# Mutating a nanobody against a Hemitrygon akajei proteinase inhibitor

The target, leukocyte cysteine proteinase inhibitor 1-like from Hemitrygon akajei (possibly one domain of it): MEANRTPIWSDPKEADASVQMIADKVRDVVEKMIRATVAIYRANIYRKQDHPDMTGTMYLIKVDIGVPTNYLHMEVYVPHDSESSESILLSVVENYKSKDTLDSLV

The starting nanobody, numbered sequentially along the chain: QVQLVESGGGLVQAGGSLRLSCAASGINISDDVFAWYRQDPGKQRALVARIMDGIPPKYDDSVKGRFTISRDNAKNTVHLQMNSLKPEDTAVYYCNALDYEEREFYWGQGTQVTVSS

Predicted complex (target, then binder):
């Protein structure tokens, strides 16, 4: 298969308000998956991936939940649909450290 | 009521193949995120493959080129074709669905895959 089937992730960037909103929209499902309700839920670093063959933008987001040995890395899909600001949680993996590289979760 | 039922696991020789199936009821597989996870003793479940409309399927690096995830919308079933199996593929495999409309996720009961040398 050619490289165009695995689009390149952007360099890591500090999360801003728009990325925090993306993370917030999936918070309830994230908390169900990790079996915990968290008091802190702050997007820290993110990467994004666009591709002409995708119907939206893919995000990798590192989320600080207030536990130094338990940062979340999550992959979230945001469709381009004009009427929706949906965020779709694709996966979440816990037990990362702050300094761990934000890589594709598969 | 949503149910995910895995089948197709078992004992196979190294180099062999298995086809796992996840039959879904109460949920439409075309609308949701489906995945196969594996679990090793003492570890959290790890993503093996994921499928969703609108994006290419995704695979763990250890299975790329050997495993293929697919869906059969007419039968509401998700499959994992496992080729060139290795002893390290031995694990319990779980089907998972994330239902965005209901804000819920679901797990199957798991199916054992054992690969002998």
């Amino acid at each position: 298969m050619e490289a165009n089937r695995t689009p390149i992730w952007s360099d890591p960037k500090e999360a801003d308000a728009s990325v925090q909103m993306i993370a917030d929209k999936v918070r309830d499902v994230v908390e169900k998956m990790i079996r915990a309700t968290v008091a802190i839920y702050r997007a820290n670093i993110y990467r994004k991936q666009d591709h002409p063959d995708m119907t939206g933008t893919m995000y990798l987001i590192k989320v600080d939940i207030g536990v130094p040995t338990n940062y979340l890395h999550m992959e979230v899909y945001v469709p381009h649909d004009s009427e929706s600001s949906e965020s779709i949680l694709l996966s979440v993996v816990e037990n990362y450290k702050s300094k761990d590289t934000l890589d594709s979760l598969v | 009521q949503v149910q995910l039922v895995e089948s197709g696991g078992g004992l196979v020789q190294a180099g062999g193949s298995l086809r796992l199936s996840c039959a879904a009821s109460g949920i439409n597989i075309s609308d949701d995120v489906f995945a196969w996870y594996r679990q090793d003793p003492g570890k959290q479940r790890a993503l093996v493959a994921r499928i969703m409309d609108g994006i290419p399927p995704k695979y763990d690096d250890s299975v790329k080129g050997r495993f293929t995830i697919s869906r059969d919308n007419a039968k509401n079933t998700v499959h994992l074709q496992m080729n060139s199996l290795k002893p390290e593929d031995t694990a319990v495999y779980y089907c998972n669905a994330l239902d965005y409309e209901e804000r819920e996720f679901y797990w199957g009961q798991g199916t054992q895959v054992t690969v002998s040398s």

All structures and outcomes here were predicted by computer, and none was measured.

Step 1. Going by the prediction, arginine in place of the binder's Lys58 was a loss for binding. In CDR2, lysine had formed a salt bridge with the target's Glu75, hydrogen-bonded to Ser104 and rested against Val106. Arginine kept only the salt bridge, which may explain the drop, and the starting design stayed ahead.

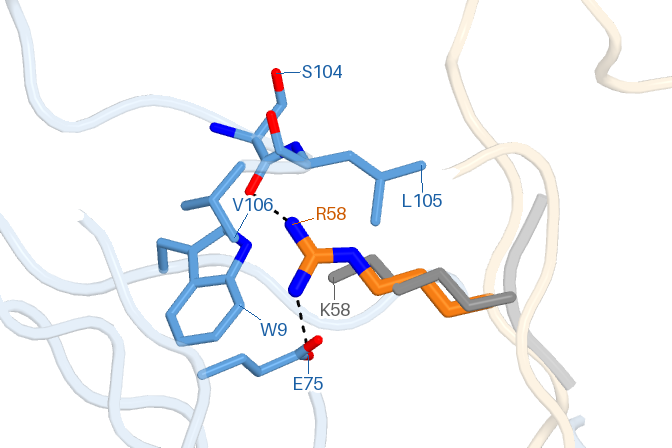
Arginine in place of Lys58 near the target's Glu75, Ser104 and Val106, with the old side chain gray, the new one orange and target residues blue. Each close-up shows one of several predicted models, with close polar atoms joined by dashes; the text counts only contacts that most of the models share.

Step 2. Once arginine in place of Lys58, glutamine in place of Glu104 and alanine in place of Phe105 were in the sequence, predicted affinity was far higher. Arg58 now hydrogen-bonded to the target's Gln49 and lay against Val106. In CDR3, Gln104 touched the target's Lys32 without the former salt bridge, while Ala105 still reached Lys32 and Met33. The framework also gained contacts, Tyr37 with the target's Met33 and Val92 backbone, and Leu47 with Ser91. The binder may have settled differently, but no single mutation could be credited. All three were carried forward.

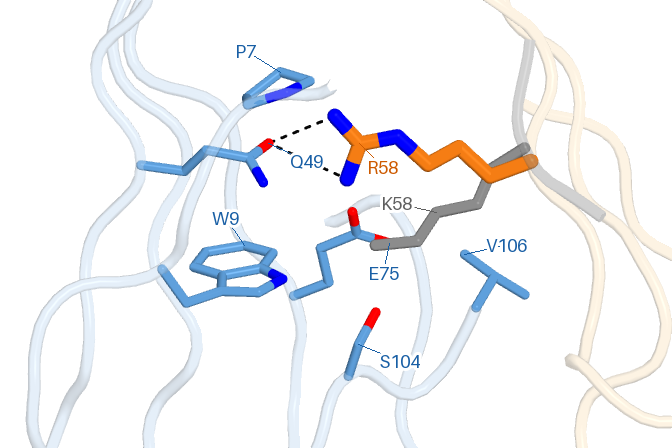
Arginine in place of Lys58 near the target's Gln49, Glu75 and Val106.

Step 3. Aspartate in place of Arg50 was predicted to be highly unfavorable for binding. This CDR2 arginine had paired with the target's Glu75 and leaned on Leu90, whereas the variant could not be placed reliably. Putting a negative charge where a positive one had faced glutamate probably turned attraction into repulsion. Arg50 stayed.

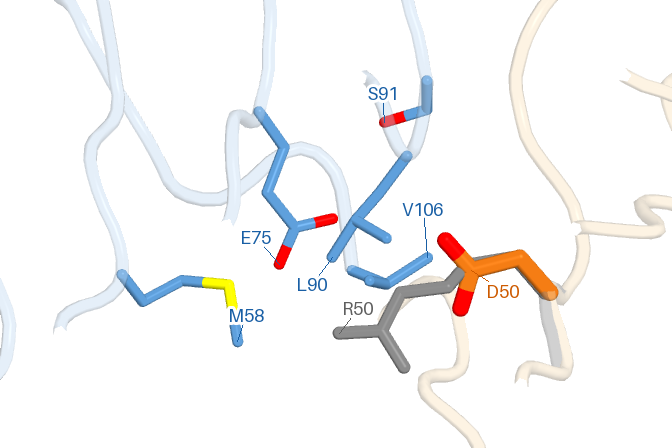
Aspartate in place of Arg50, overlaid on the earlier pose, near the target's Glu75 and Leu90.

Step 4. The variant with tyrosine in place of Arg58 bound about as well as the best design so far in the model. Tyrosine exchanged arginine's contacts with the target's Gln49 and Val106 for a hydrogen bond and close contact with Ser104, and the binder's Leu47 lost touch with Val106. The trade appeared even, and arginine was retained.

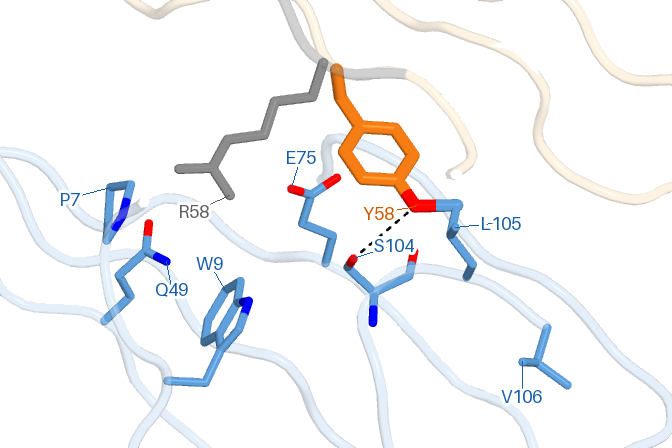
Tyrosine in place of Arg58 near the target's Gln49, Ser104 and Val106.

Step 5. With valine in place of Leu98, predicted binding improved. Leucine in CDR3 had touched the target's Met33, Leu89 and Leu90, while valine met only Met33. These contacts did not explain the gain, though a smaller hydrophobic side chain may have fitted more easily. Val98 joined the best design so far.

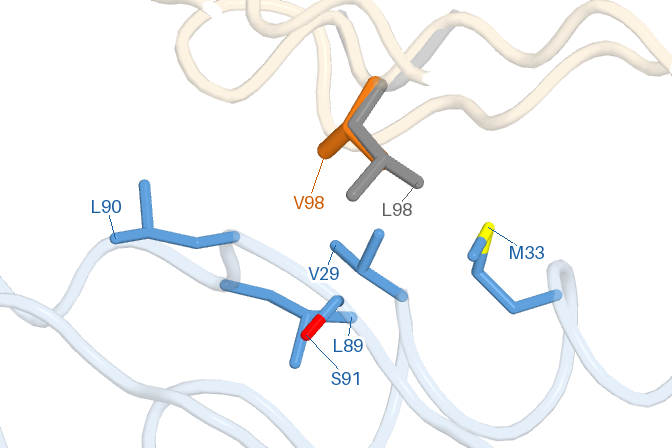
Valine in place of Leu98 near the target's Met33, Leu89 and Leu90.

Step 6. Methionine in place of Asn96, glutamate in place of Tyr100 and methionine in place of Arg103 were together a large predicted loss, leaving no dependable binding position. In CDR3, Asn96 had touched the target's Met33 and Tyr100 its Ile88. Arg103 had gripped a target helix, with a salt bridge to Asp28 and a hydrogen bond to the Lys25 backbone. Methionine's side chain can supply neither, a plausible but unisolated cause. The set was discarded.

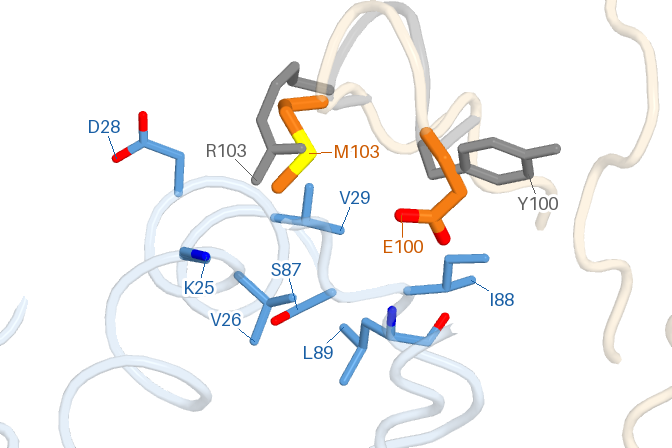
Methionine in place of Arg103 and glutamate in place of Tyr100 near the target's Lys25, Asp28 and Ile88.

Step 7. Once the binder carried phenylalanine in place of Arg50, phenylalanine in place of Tyr59 and serine in place of Tyr100, computed affinity was far lower. The model could not settle on a complex. Tyr59 had only grazed the target's Val106, so removing the charge facing Glu75 or the ring beside Ile88 seemed likelier causes. None was kept.

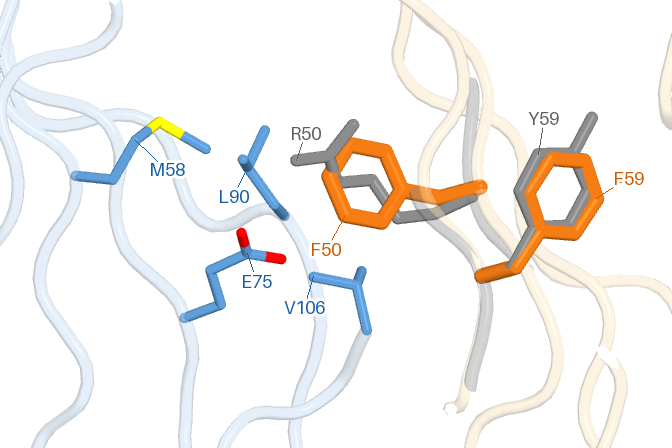
Phenylalanine in place of both Arg50 and Tyr59, overlaid on the earlier pose, near the target's Glu75, Leu90 and Val106.

Step 8. Leucine in place of Tyr59 was predicted to be neutral for binding. Tyrosine's faint contact with the target's Val106 gave way to no consistent contact at all, suggesting that this CDR2 position contributed little directly. The best design so far kept its tyrosine.

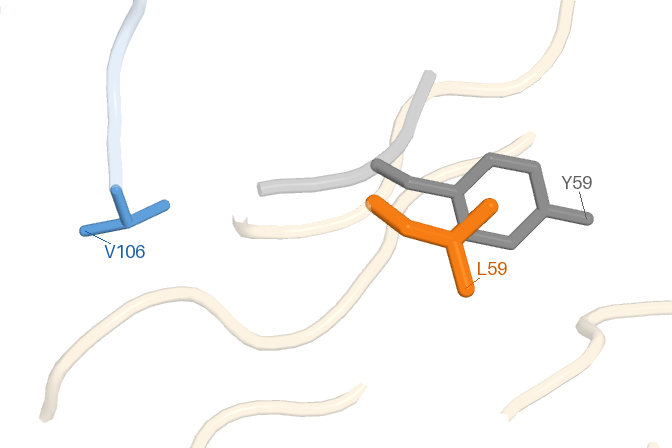
Leucine in place of Tyr59 near the target's Val106.

Step 9. The variant with proline in place of Tyr100 was predicted to bind worse. Proline still touched the target's Ile88, but the binder's Arg103 lost contact with Val29. Because proline restricts the backbone, it may have reshaped CDR3 and disturbed that nearby residue. It was rejected.

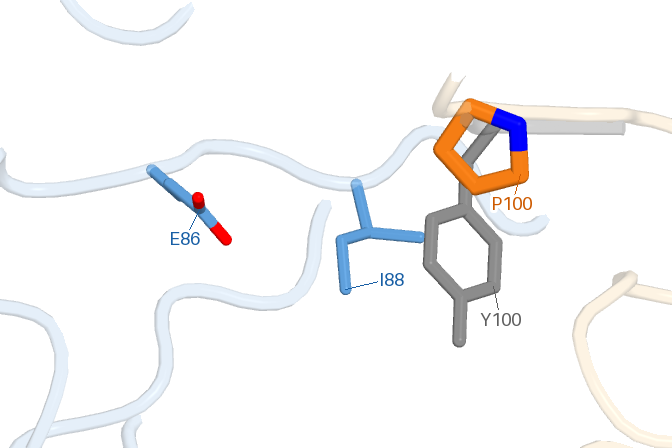
Proline in place of Tyr100 near the target's Glu86 and Ile88.

Step 10. With glutamate in place of Gly54, threonine in place of Ile55 and glutamate in place of Tyr59, modelled binding deteriorated sharply. No trustworthy complex emerged. Gly54 and Tyr59 had been marginal contacts, but Ile55 had nestled against the target's Met54, Tyr77 and Leu90. A more polar CDR2 probably suited that hydrophobic patch poorly, although the causes could not be separated. All three were dropped.

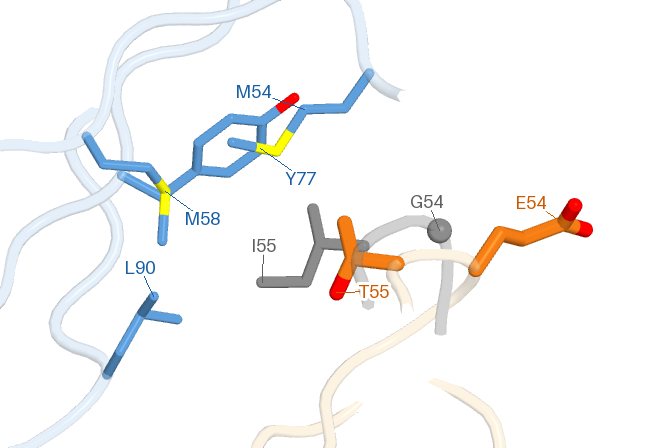
Threonine in place of Ile55 and glutamate in place of Gly54, overlaid on the earlier pose, near the target's Met54, Tyr77 and Leu90.

Step 11. As the model had it, proline in place of Tyr59, alanine in place of Val98 and proline in place of Tyr100 were a heavy loss for binding. Pro59 reached the target's Thr6, the binder's Pro56 gained Met54, and Pro100 stayed against Ile88. Ala98, however, lost Met33 and only brushed Val29 and Leu89. Alanine may have been too small, but Pro100 had already been a predicted setback alone. The variant was set aside.

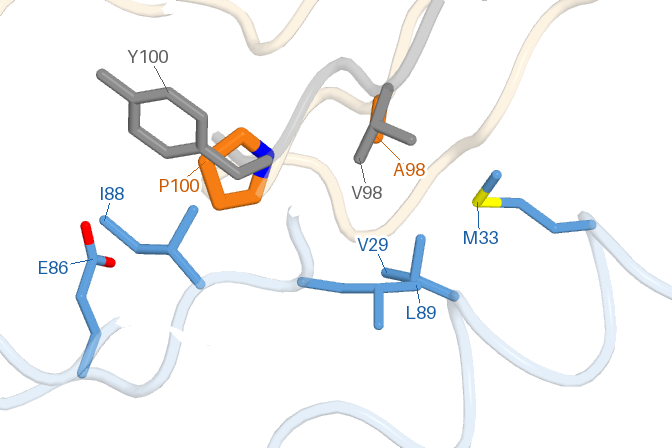
Alanine in place of Val98 and proline in place of Tyr100 near the target's Val29, Met33, Ile88 and Leu89.

Step 12. Once leucine in place of Arg50, glutamate in place of Tyr59 and phenylalanine in place of Tyr100 were introduced, expected affinity was much lower. The binder's placement became uncertain. Phenylalanine preserved the ring that had met the target's Ile88, whereas leucine could not pair with Glu75. Suspicion again fell on losing Arg50, without proof, and nothing was carried forward.

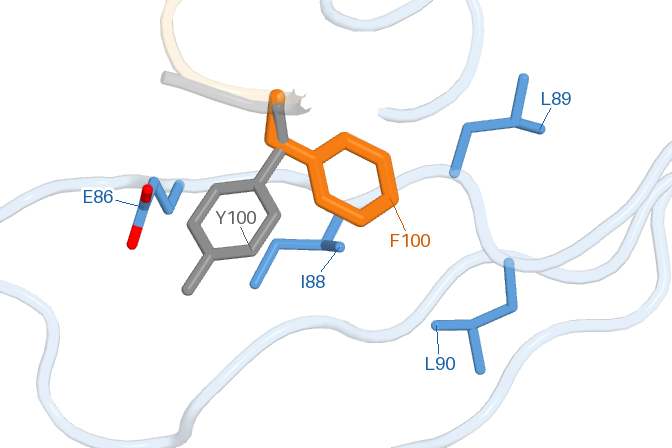
Phenylalanine in place of Tyr100, overlaid on the earlier pose, near the target's Ile88, Leu89 and Leu90.

Step 13. Tyrosine in place of Arg58, now alongside Val98, was strongly unfavorable for predicted binding. In this background arginine had paired with the target's Glu75 and touched Val106, and the tyrosine variant found no convincing position. Losing the charge may have mattered more here than in step 4, where Arg58 had lacked that salt bridge. Arginine remained.

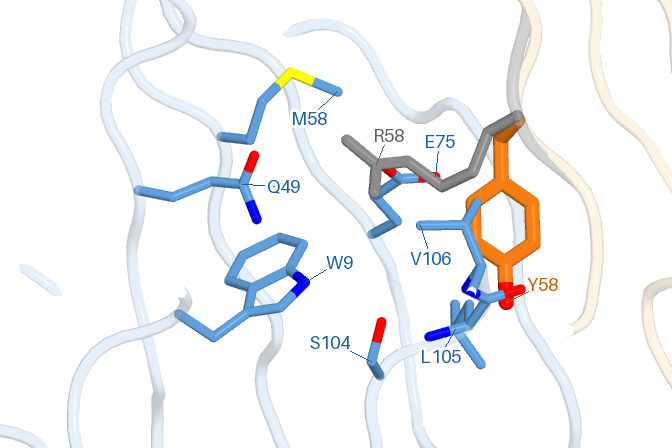
Tyrosine in place of Arg58, overlaid on the earlier pose, near the target's Gln49, Glu75 and Val106.

Step 14. The variant with asparagine in place of Tyr100 bound better in the prediction. Asparagine kept the contact with the target's Ile88, reached Leu89 and hydrogen-bonded to its backbone. A short amide side chain can suit the exposed backbone of a strand, and it may have let CDR3 sit closer. The binder's Val98 also gained Leu89, and Arg58 regained its hydrogen bond to Gln49. This became the best design so far.

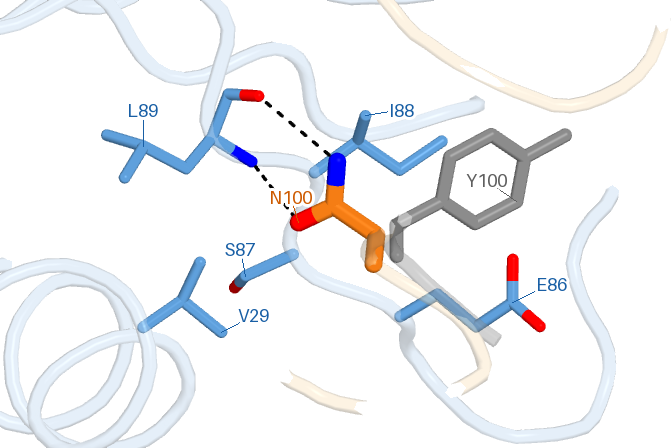
Asparagine in place of Tyr100 near the target's Ile88 and Leu89.

Step 15. With serine in place of Asn96, computed binding persisted essentially unchanged. Serine only skimmed the target's Met33, but the binder's Tyr37 picked up that contact and Arg103 gained a backbone hydrogen bond with the target's Lys32. These shifts may have balanced out. Asn96 was retained.

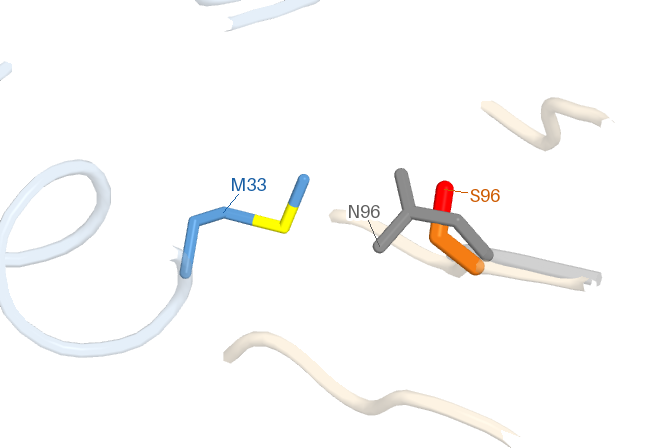
Serine in place of Asn96 near the target's Met33.

Step 16. Tyrosine in place of Arg50, threonine in place of Arg58 and tryptophan in place of Tyr59 amounted to a large predicted loss. No reliable arrangement was found. The mutations removed the charge facing the target's Glu75 and the long side chain that had hydrogen-bonded to Gln49 and the Val106 backbone, while adding bulk at a marginal contact. Any of these could have contributed, and the set was rejected.

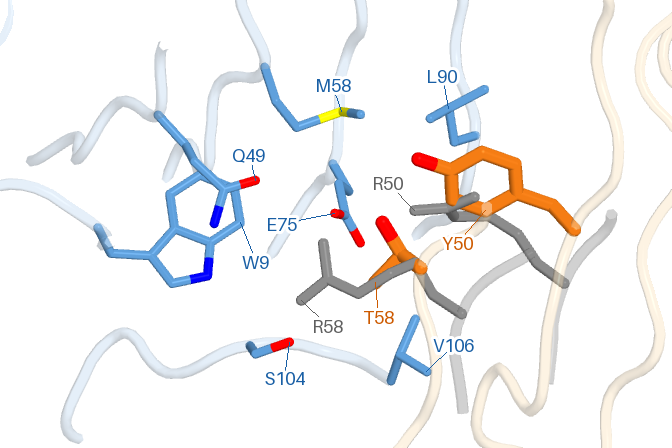
Tyrosine in place of Arg50 and threonine in place of Arg58 near the target's Gln49, Glu75 and Val106.

Step 17. Once the binder had tryptophan in place of Val33, tryptophan in place of Ile55 and asparagine in place of Arg103, predicted affinity was far lower. The complex became poorly defined. Val33 in CDR1 and Ile55 had both rested on the target's Leu90, where large rings may have crowded each other. Asparagine also lacked the charge to pair with Asp28. The effects were inseparable, and none of the mutations was kept.

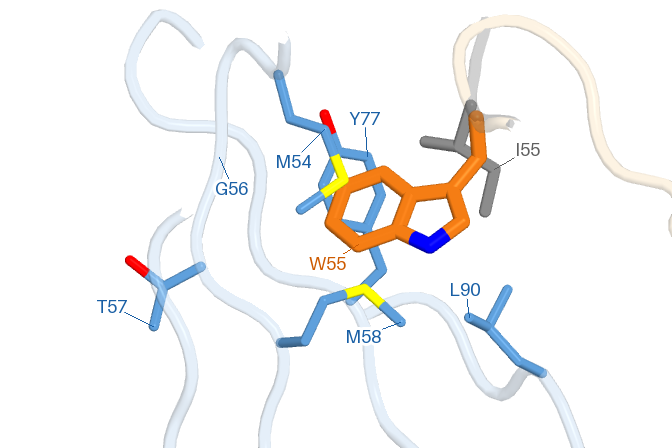
Tryptophan in place of Ile55, overlaid on the earlier pose, near the target's Met54, Tyr77 and Leu90.

Step 18. Lysine in place of Asn96 was computed to be very unfavorable for binding. Asparagine had sat against the target's Met33, and with lysine the model could not position the binder with any certainty. Since serine had been tolerated, a long, charged side chain beside this hydrophobic residue was the likely problem. Asn96 stayed.

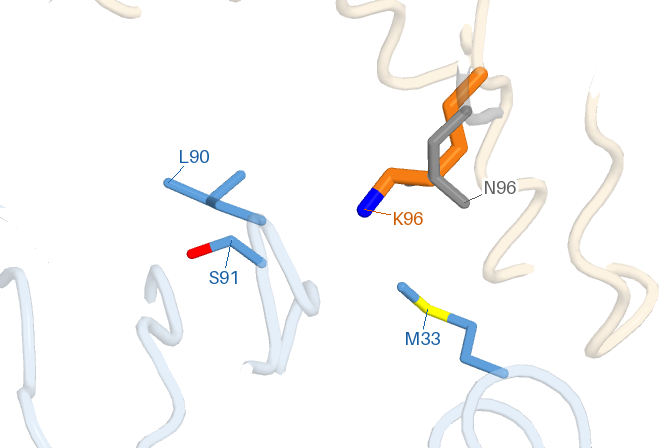
Lysine in place of Asn96 near the target's Met33, Leu90 and Ser91.

Step 19. The variant with leucine in place of Gln104 was predicted to bind worse. Both side chains only brushed the target's Val29 and Lys32, so their own contacts did not explain the decline. The binder's Val98 did lose touch with Leu89, hinting at a shift in CDR3. Glutamine was kept.

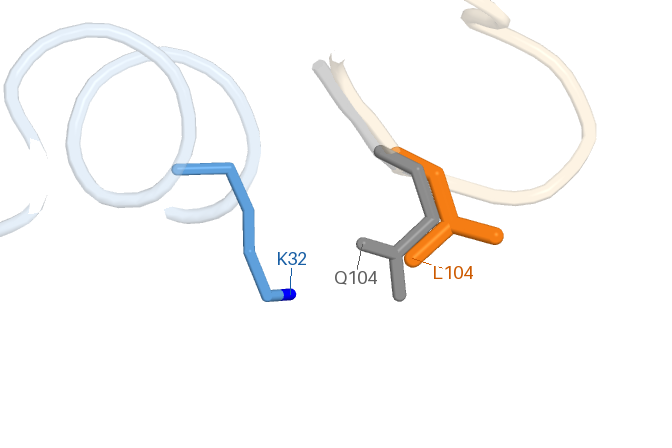
Leucine in place of Gln104 near the target's Lys32.

The best design overall came from step 14 and carried Arg58, Val98, Asn100, Gln104 and Ala105. It was predicted to bind far better than the starting nanobody, with a confidently modelled interface.

The final sequence: QVQLVESGGGLVQAGGSLRLSCAASGINISDDVFAWYRQDPGKQRALVARIMDGIPPRYDDSVKGRFTISRDNAKNTVHLQMNSLKPEDTAVYYCNAVDNEERQAYWGQGTQVTVSS

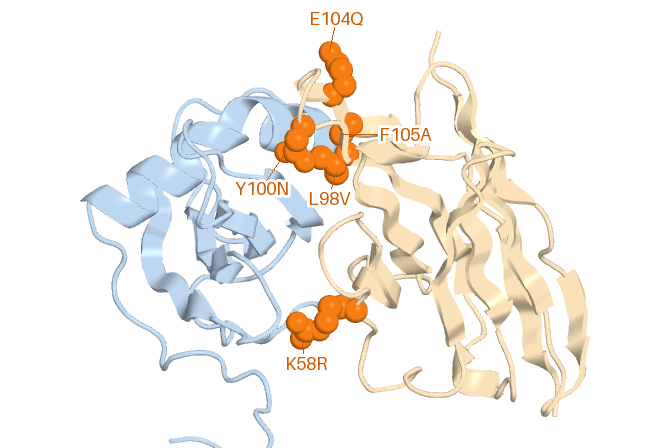
The whole final complex, with the target pale blue, the binder pale orange and the side chains that differ from the start as orange spheres.

Against this target, the predictions favored keeping Arg50 opposite the target's Glu75, and arginine at binder position 58, near Gln49 and Val106, once positions 104 and 105 had changed. The binder's Val33, Met52 and Ile55 covered the hydrophobic patch around the target's Tyr77 and Leu90. Framework residues Tyr37, Gln44, Leu47 and Trp107 extended the interface, though they were never mutated.

In CDR3, the predictions favored a small, uncharged residue at 96 and valine at 98, both beside the target's Met33, with asparagine at 100 to hydrogen-bond to the Leu89 backbone. Gln104 and Ala105 belonged to the best design, and Arg103 held the target's Asp28, although it was only replaced in combinations. The predictions argued against aspartate at 50, lysine at 96, proline at 100 and leucine at 104, and made tyrosine at 58 a risk. Every variant lacking Arg50 fared far worse, making that positive charge the clearest feature to preserve.